How can a binder grip a surface that mixes greasy side chains, acidic groups and loops whose backbone needs hydrogen-bond partners? That was the problem posed by a MIP18 family-like domain-containing protein from Spirochaetota.

Target sequence: MASNYTEQELLDMLRTVEDPELGYSIVDLGLVYRAEQQGEWIEVDFTLTSPGCPIGEQIRTDIVLTLREKTGRNTIKASIVWDPMWTPDRASDEVRLDLGYPIW

Starting nanobody (VHH): ELQLVESGGGLVQAGGSLTVSCAASGFTSRVKYMGWSRQAPGKERELVAGILVTGYIYYADTVKGRFTISRDNAKNTLYLQMNSLKPEDTAMYYCARTESGGRRFSGGQYYWGQGTQVTVSG

The two are predicted to dock like this:
Amino acid sequence: MASNYTEQELLDMLRTVEDPELGYSIVDLGLVYRAEQQGEWIEVDFTLTSPGCPIGEQIRTDIVLTLREKTGRNTIKASIVWDPMWTPDRASDEVRLDLGYPIW
Amino acid sequence: ELQLVESGGGLVQAGGSLTVSCAASGFTSRVKYMGWSRQAPGKERELVAGILVTGYIYYADTVKGRFTISRDNAKNTLYLQMNSLKPEDTAMYYCARTESGGRRFSGGQYYWGQGTQVTVSG
Repeated sequence: MASNYTEQELLDMLRTVEDPELGYSIVDLGLVYRAEQQGEWIEVDFTLTSPGCPIGEQIRTDIVLTLREKTGRNTIKASIVWDPMWTPDRASDEVRLDLGYPIW
Repeated sequence: ELQLVESGGGLVQAGGSLTVSCAASGFTSRVKYMGWSRQAPGKERELVAGILVTGYIYYADTVKGRFTISRDNAKNTLYLQMNSLKPEDTAMYYCARTESGGRRFSGGQYYWGQGTQVTVSG
């Protein structure tokens, strides 16, 4: 088993996790604020497009299951964070345009 | 086939208020985004306000605090309440909508209405 994943490797694994209402990858939406390995643990800080959205626990579960499957580890911690608050500026150019948000 | 029809435009004096609405009919997909843009003569089209299916709402800086976007899902209608109107708000106002299945800006399922004219006189 690999002992260290880079942040980019973890983000690539998480790219298949989607916001179920918007249907875009949480990575392409810019919802993943931190993904890193700390010893045996893999830790992910992520956010939602709106506070009080009921899908936060679904996304957290999808992150954990996805990383367990792709790494073979059970030591995954995913936490919802709110600072800084998400804005569409964090999303990829393609997602911003698809959502009607100007890319400048 | 989805159709968007704006209404409620008109002539209003500066400082006044107006509500424009956008009725959607014939749609077949789950909505992702609904919003308003505007275009004044000789100017580029600009974003006014938008709402994501997740409830996130955003406004252009030029209208923030004066305009309110809202929706009525039962009537499939989008609204823009415009208060404290200025002559600079004079424009054709367009409703826009993105639905599931369209994720690319060049080939997406992005729909526009024909627009409704808002004219603000000083």

Every structure and binding outcome here was predicted, and none was measured. Numbering runs sequentially along each chain, without an antibody scheme, and all mutations are the binder's.

## Step 1: Leu52 to Tyr

The starting design had no reliable pose, so Leu52 in CDR2 had no known partners. Computationally, the Tyr mutant bound less favorably than the start, which remained the working design. It also lacked a pose, leaving the loss unexplained.

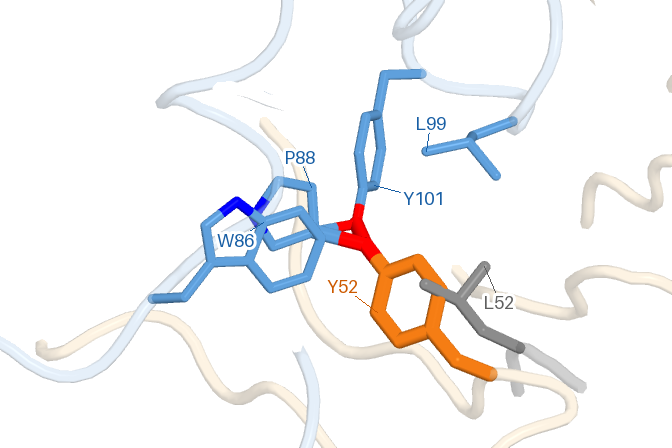
Leu52 to Tyr, with the old side chain gray, the new one orange, and target Trp86, Pro88, Leu99 and Tyr101 blue. In every panel, a dashed line is a polar contact in that particular model; the description keeps to bonds found in a majority of the models.

## Step 2: Tyr33 to Trp

Tyr33 in CDR1 likewise had no assignable contacts. The predicted effect of Trp was favorable, and it was kept. The binder now settled into place, with Trp33 against target Leu99 and hydrogen-bonded to its backbone, plausibly providing an anchor.

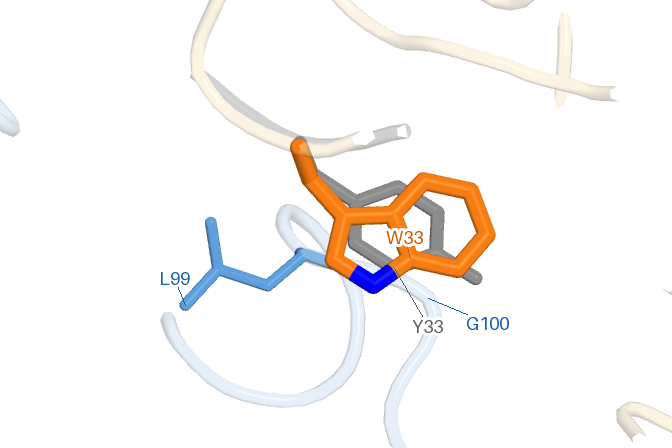
Tyr33 to Trp, with target Leu99 and Gly100.

## Step 3: Thr54 to Asp

Thr54 in CDR2 lay against target Glu21 and Leu22 and hydrogen-bonded to target Thr49. Relative to the working design, Asp greatly weakened the modelled association. No dependable pose remained, perhaps because Glu21 repelled the new carboxylate.

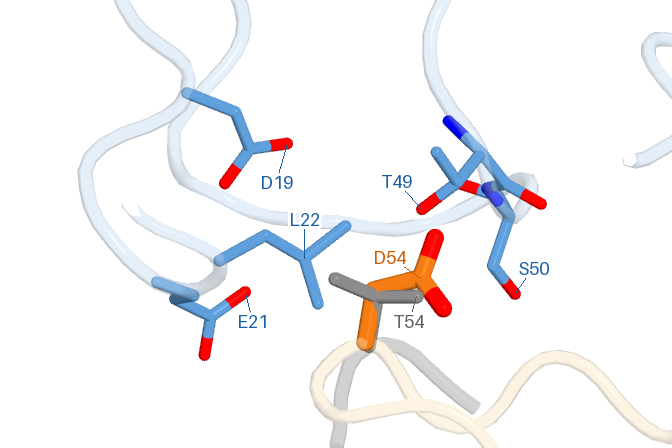
Thr54 to Asp, laid onto the earlier pose, with target Glu21, Leu22 and Thr49.

## Step 4: Trp33 to Tyr, Thr98 to Val

Trp33 held target Leu99, while Thr98 in CDR3 grazed target Asp98. The double mutant was computed to bind less well and could not be placed reliably. Undoing step 2 might suffice to explain this, so the effect of Val remained unknown.

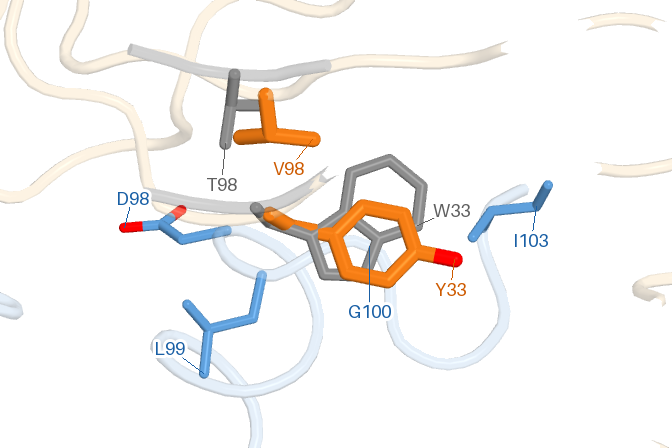
Trp33 to Tyr and Thr98 to Val, with target Asp98, Leu99 and Gly100.

## Step 5: Val53 to Leu

Val53 in CDR2 rested on target Glu21 and Leu22. The predicted effect of Leu was strongly unfavorable. The pose became uncertain, suggesting little room for a longer side chain.

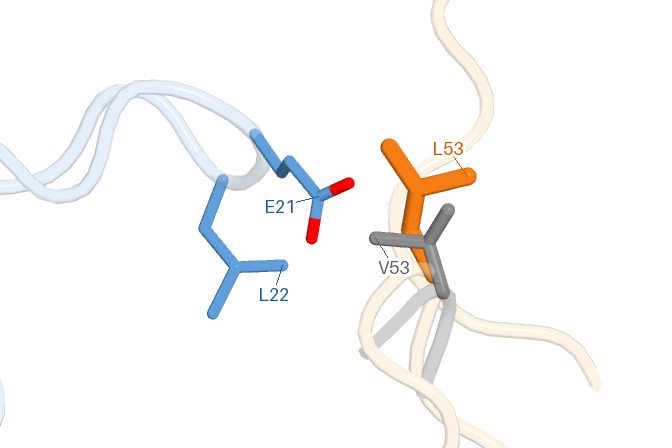
Val53 to Leu, with target Glu21 and Leu22.

## Step 6: Thr54 to Val

Thr54 offered a hydroxyl beside target Thr49, where Val would put a methyl. The exchange greatly weakened the predicted association and left no clear pose. Because the two residues have similar shapes, the hydrogen bond probably mattered.

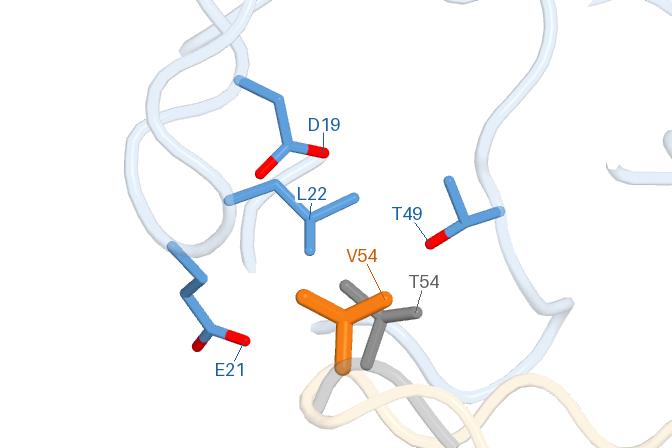
Thr54 to Val, with target Glu21, Leu22 and Thr49.

## Step 7: Leu52 to Ile, Thr54 to Arg

Leu52 touched target Trp86 and Leu99, and Thr54 bonded to target Thr49. Computationally, this mutant bound far less favorably, with no settled pose. Losing Thr54 was a likely cause, although Ile was not tested alone.

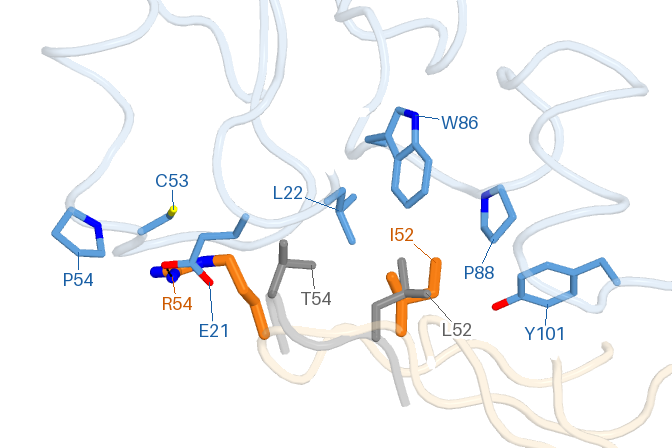
Leu52 to Ile and Thr54 to Arg, with target Glu21, Leu22, Trp86 and Tyr101.

## Step 8: Trp33 to Leu

Trp33 still packed against target Leu99 and bonded to its backbone. The predicted effect of Leu was strongly favorable, and it entered the working design.

Leu33 met target Tyr101 and Trp104. Elsewhere, binder Ala96 reached target Trp104, binder Thr54 added packing against target Thr49, and binder Thr98 now bonded to the backbone of target Leu99. A compact aliphatic residue apparently let the surfaces seat more closely.

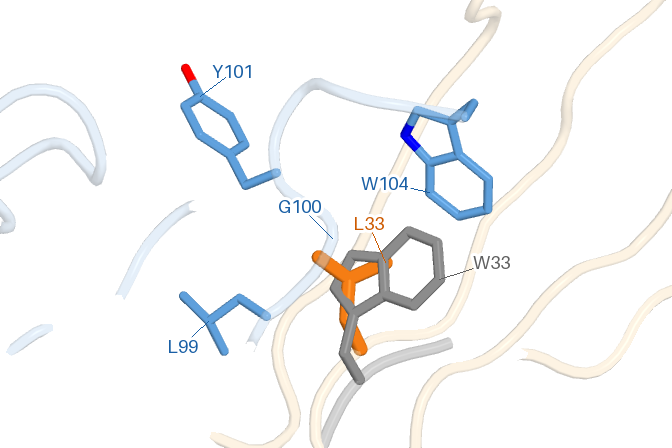
Trp33 to Leu, with target Leu99, Tyr101 and Trp104.

## Step 9: Phe105 to Arg

Phe105 in CDR3 had no consistent partner. Arg left the predicted association essentially unaltered and was not kept. It found no partner either, and binder Ala96 lost contact with target Trp104 at little apparent cost.

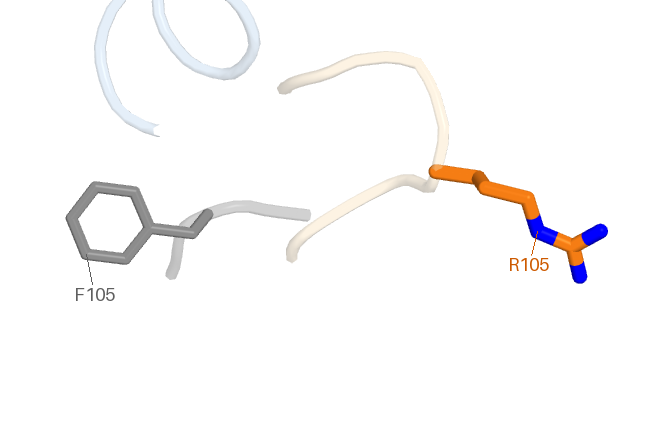
Phe105 to Arg, with the old binder laid onto the new pose and no target residue close enough to draw.

## Step 10: Thr54 to Asp

Thr54 now packed against target Glu21, Leu22 and Thr49, retaining its hydrogen bond. The Asp mutant was computed to bind far less favorably. Its pose was again unresolved, so the improved interface apparently could not offset an acid here.

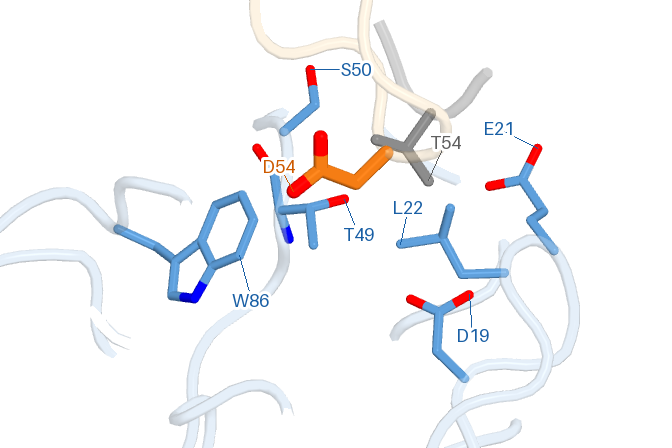
Thr54 to Asp, laid onto the earlier pose, with target Asp19, Glu21 and Thr49.

## Step 11: Gly35 to Met, Tyr110 to Leu

Gly35 in CDR1 brushed target Trp104, and Tyr110 in CDR3 lay on target Gly100. The pair's predicted effect was strongly unfavorable, and no trustworthy pose emerged. Met may have crowded Trp104, but neither mutation was isolated.

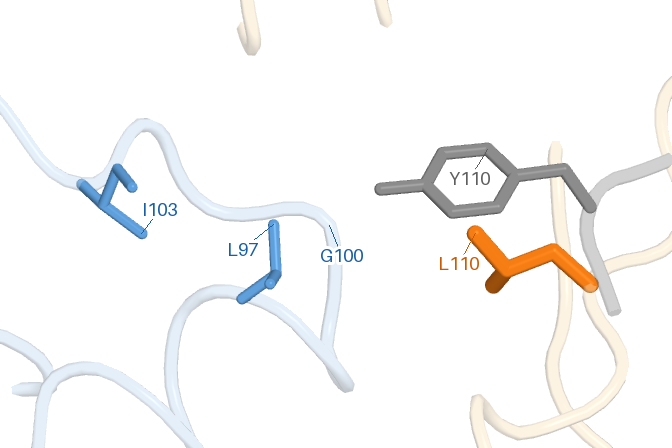
Tyr110 to Leu, with target Leu97, Gly100 and Ile103.

## Step 12: Thr54 to Asp, Gly107 to Thr

Thr54 bonded to target Thr49, while Gly107 in CDR3 skimmed target Leu97. Together, the mutations greatly weakened the modelled association and left the pose undefined. Asp had done this alone, so little could be learned about Thr107.

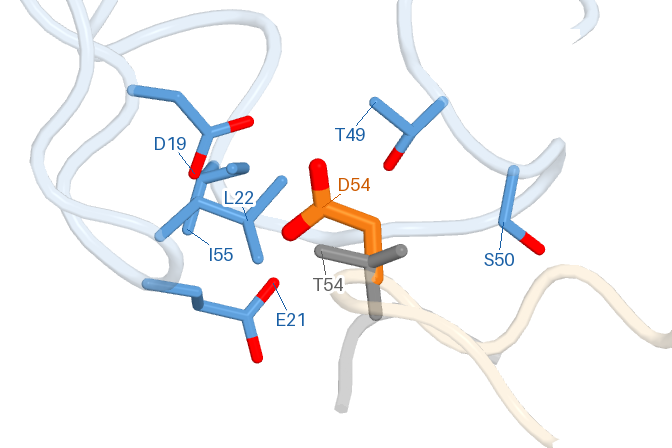
Thr54 to Asp, laid onto the earlier pose, with target Glu21, Thr49 and Ser50.

## Step 13: Lys32 to Leu, Tyr110 to Lys

Lys32 in CDR1 packed against target Tyr24 and Leu99, hydrogen-bonded to that tyrosine, and formed a salt bridge with target Asp98. Tyr110 lay on target Gly100. Computationally, the double mutant bound more favorably, and it became the working design.

Leu32 nestled against target Leu22 and Leu99, while Lys110 hydrogen-bonded to the backbone of target Leu97 and Asp98. Target Leu99 also exchanged contact with binder Leu52 for binder Leu33. Leucine suits a greasy patch, and an ammonium group suits carbonyls near a helix end. Either gain, or both, may have outweighed the lost salt bridge.

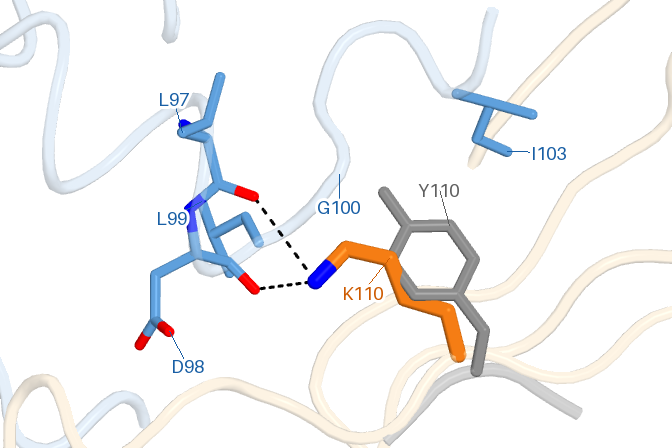
Tyr110 to Lys, with target Leu97, Asp98 and Gly100.

## Step 14: Leu32 to Ile, Gly108 to Ile

Leu32 contacted target Leu22 and Leu99, and the backbone of Gly108 in CDR3 bonded to target Asp98. The predicted effect was strongly unfavorable.

Ile32 only grazed the leucines, Ile108 touched Asp98 without the hydrogen bond, and binder Tyr58 lost hold of target Pro102. New packing elsewhere, including binder Leu47 on target Trp104, did not compensate. Branching near the backbone at either position may have shifted the binder.

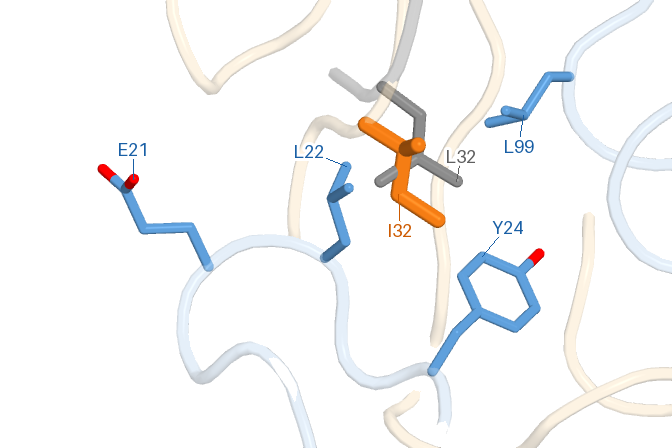
Leu32 to Ile, with target Leu22, Tyr24 and Leu99.

## Step 15: Gly50 to Asn

Gly50 in CDR2 made no persistent contact. Asn greatly weakened the predicted association. It brushed target Gly100, Tyr101 and Pro102, while binder Tyr58 lost its bond to Pro102 and binder Phe105 left target Tyr24, a partner it had by then acquired. Glycine probably allowed a close approach.

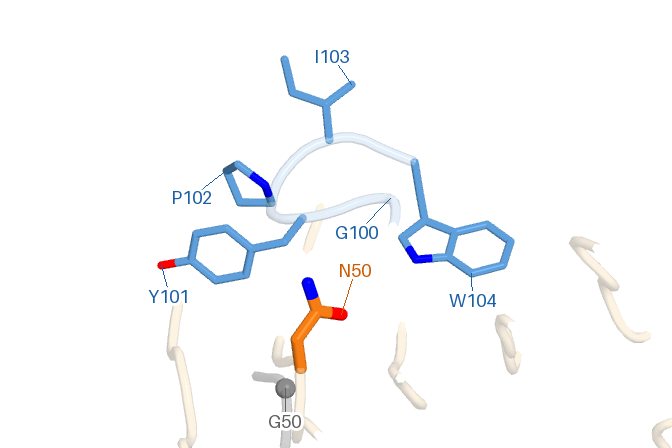
Gly50 to Asn, with target Gly100, Tyr101 and Pro102.

## Step 16: Gln109 to Lys

Gln109 in CDR3 had no regular partner. The Lys mutant was computed to bind comparably to the working design and was set aside. Lys also made no lasting contact, presumably lying too far from the target's acids.

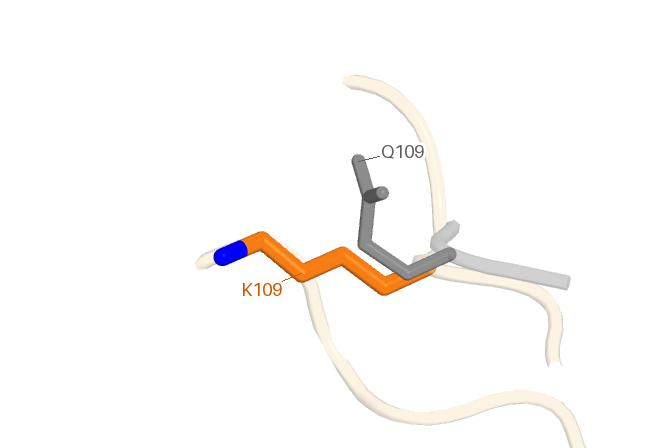
Gln109 to Lys, with no target residue close enough to draw.

## Step 17: Leu33 to Tyr

Leu33 sat against target Leu99 and Tyr101. The predicted effect of restoring Tyr was strongly unfavorable. Tyr33 met target Leu99 and Gly100 instead, and despite some new packing elsewhere, binder Leu32 lost target Leu99 and binder Tyr58 lost its bond to target Pro102. Since both the larger Trp and the smaller Leu outperformed Tyr, fit probably mattered more than size.

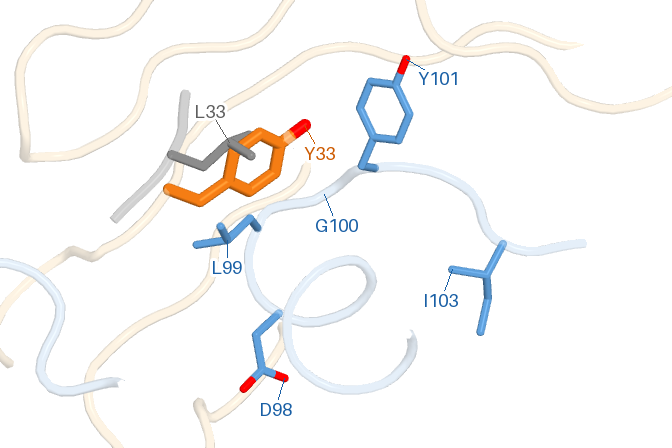
Leu33 to Tyr, with target Leu99, Gly100 and Tyr101.

## Step 18: Gly107 to Lys

Gly107 now hydrogen-bonded through its backbone to target Asp98. Lys scarcely altered the modelled association and was not adopted. It only grazed Asp98, and binder Phe105 lost target Tyr24, Glu94 and Val95, suggesting that these contacts were dispensable.

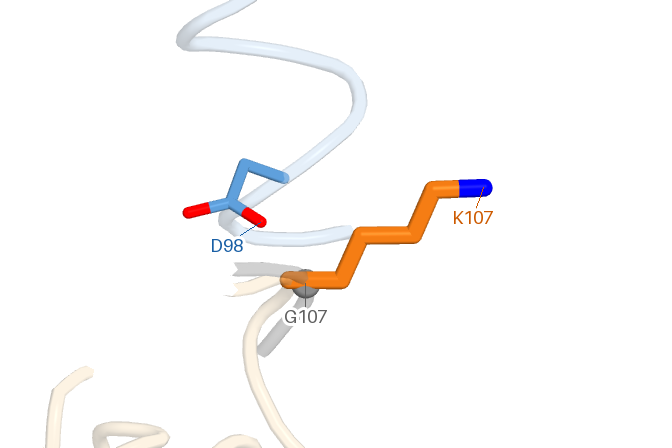
Gly107 to Lys, with target Asp98.

## What the target wants

The best design came from step 13 and carried Leu32, Leu33 and Lys110. It was predicted to bind far better than the start, with moderate confidence in its interface.

Final sequence: ELQLVESGGGLVQAGGSLTVSCAASGFTSRVLLMGWSRQAPGKERELVAGILVTGYIYYADTVKGRFTISRDNAKNTLYLQMNSLKPEDTAMYYCARTESGGRRFSGGQKYWGQGTQVTVSG

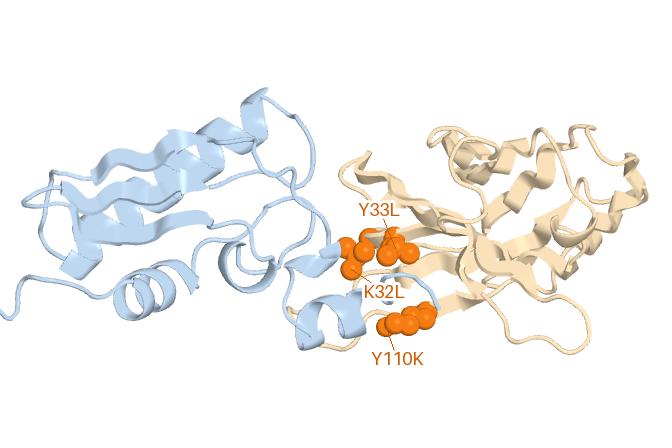
The final complex, with the target pale blue, the binder pale orange, and side chains that differ from the start as orange spheres.

The predictions favored leucine at binder position 33, against target Leu99 and Tyr101. They also favored Leu32 and Lys110 as a pair, one meeting the target's leucines and the other its backbone carbonyls. In CDR2, they preferred a compact Val53 and the hydroxyl-bearing Thr54, bonded to target Thr49. Binder Tyr58 was never mutated, but losing its bond to target Pro102 repeatedly accompanied large setbacks.

Added positive charge at binder positions 105, 107 or 109 brought no predicted gain. The models argued against Tyr at 33, Asn in place of Gly50, Tyr at 52, Leu at 53, paired isoleucines at 32 and 108, and every tested replacement of Thr54.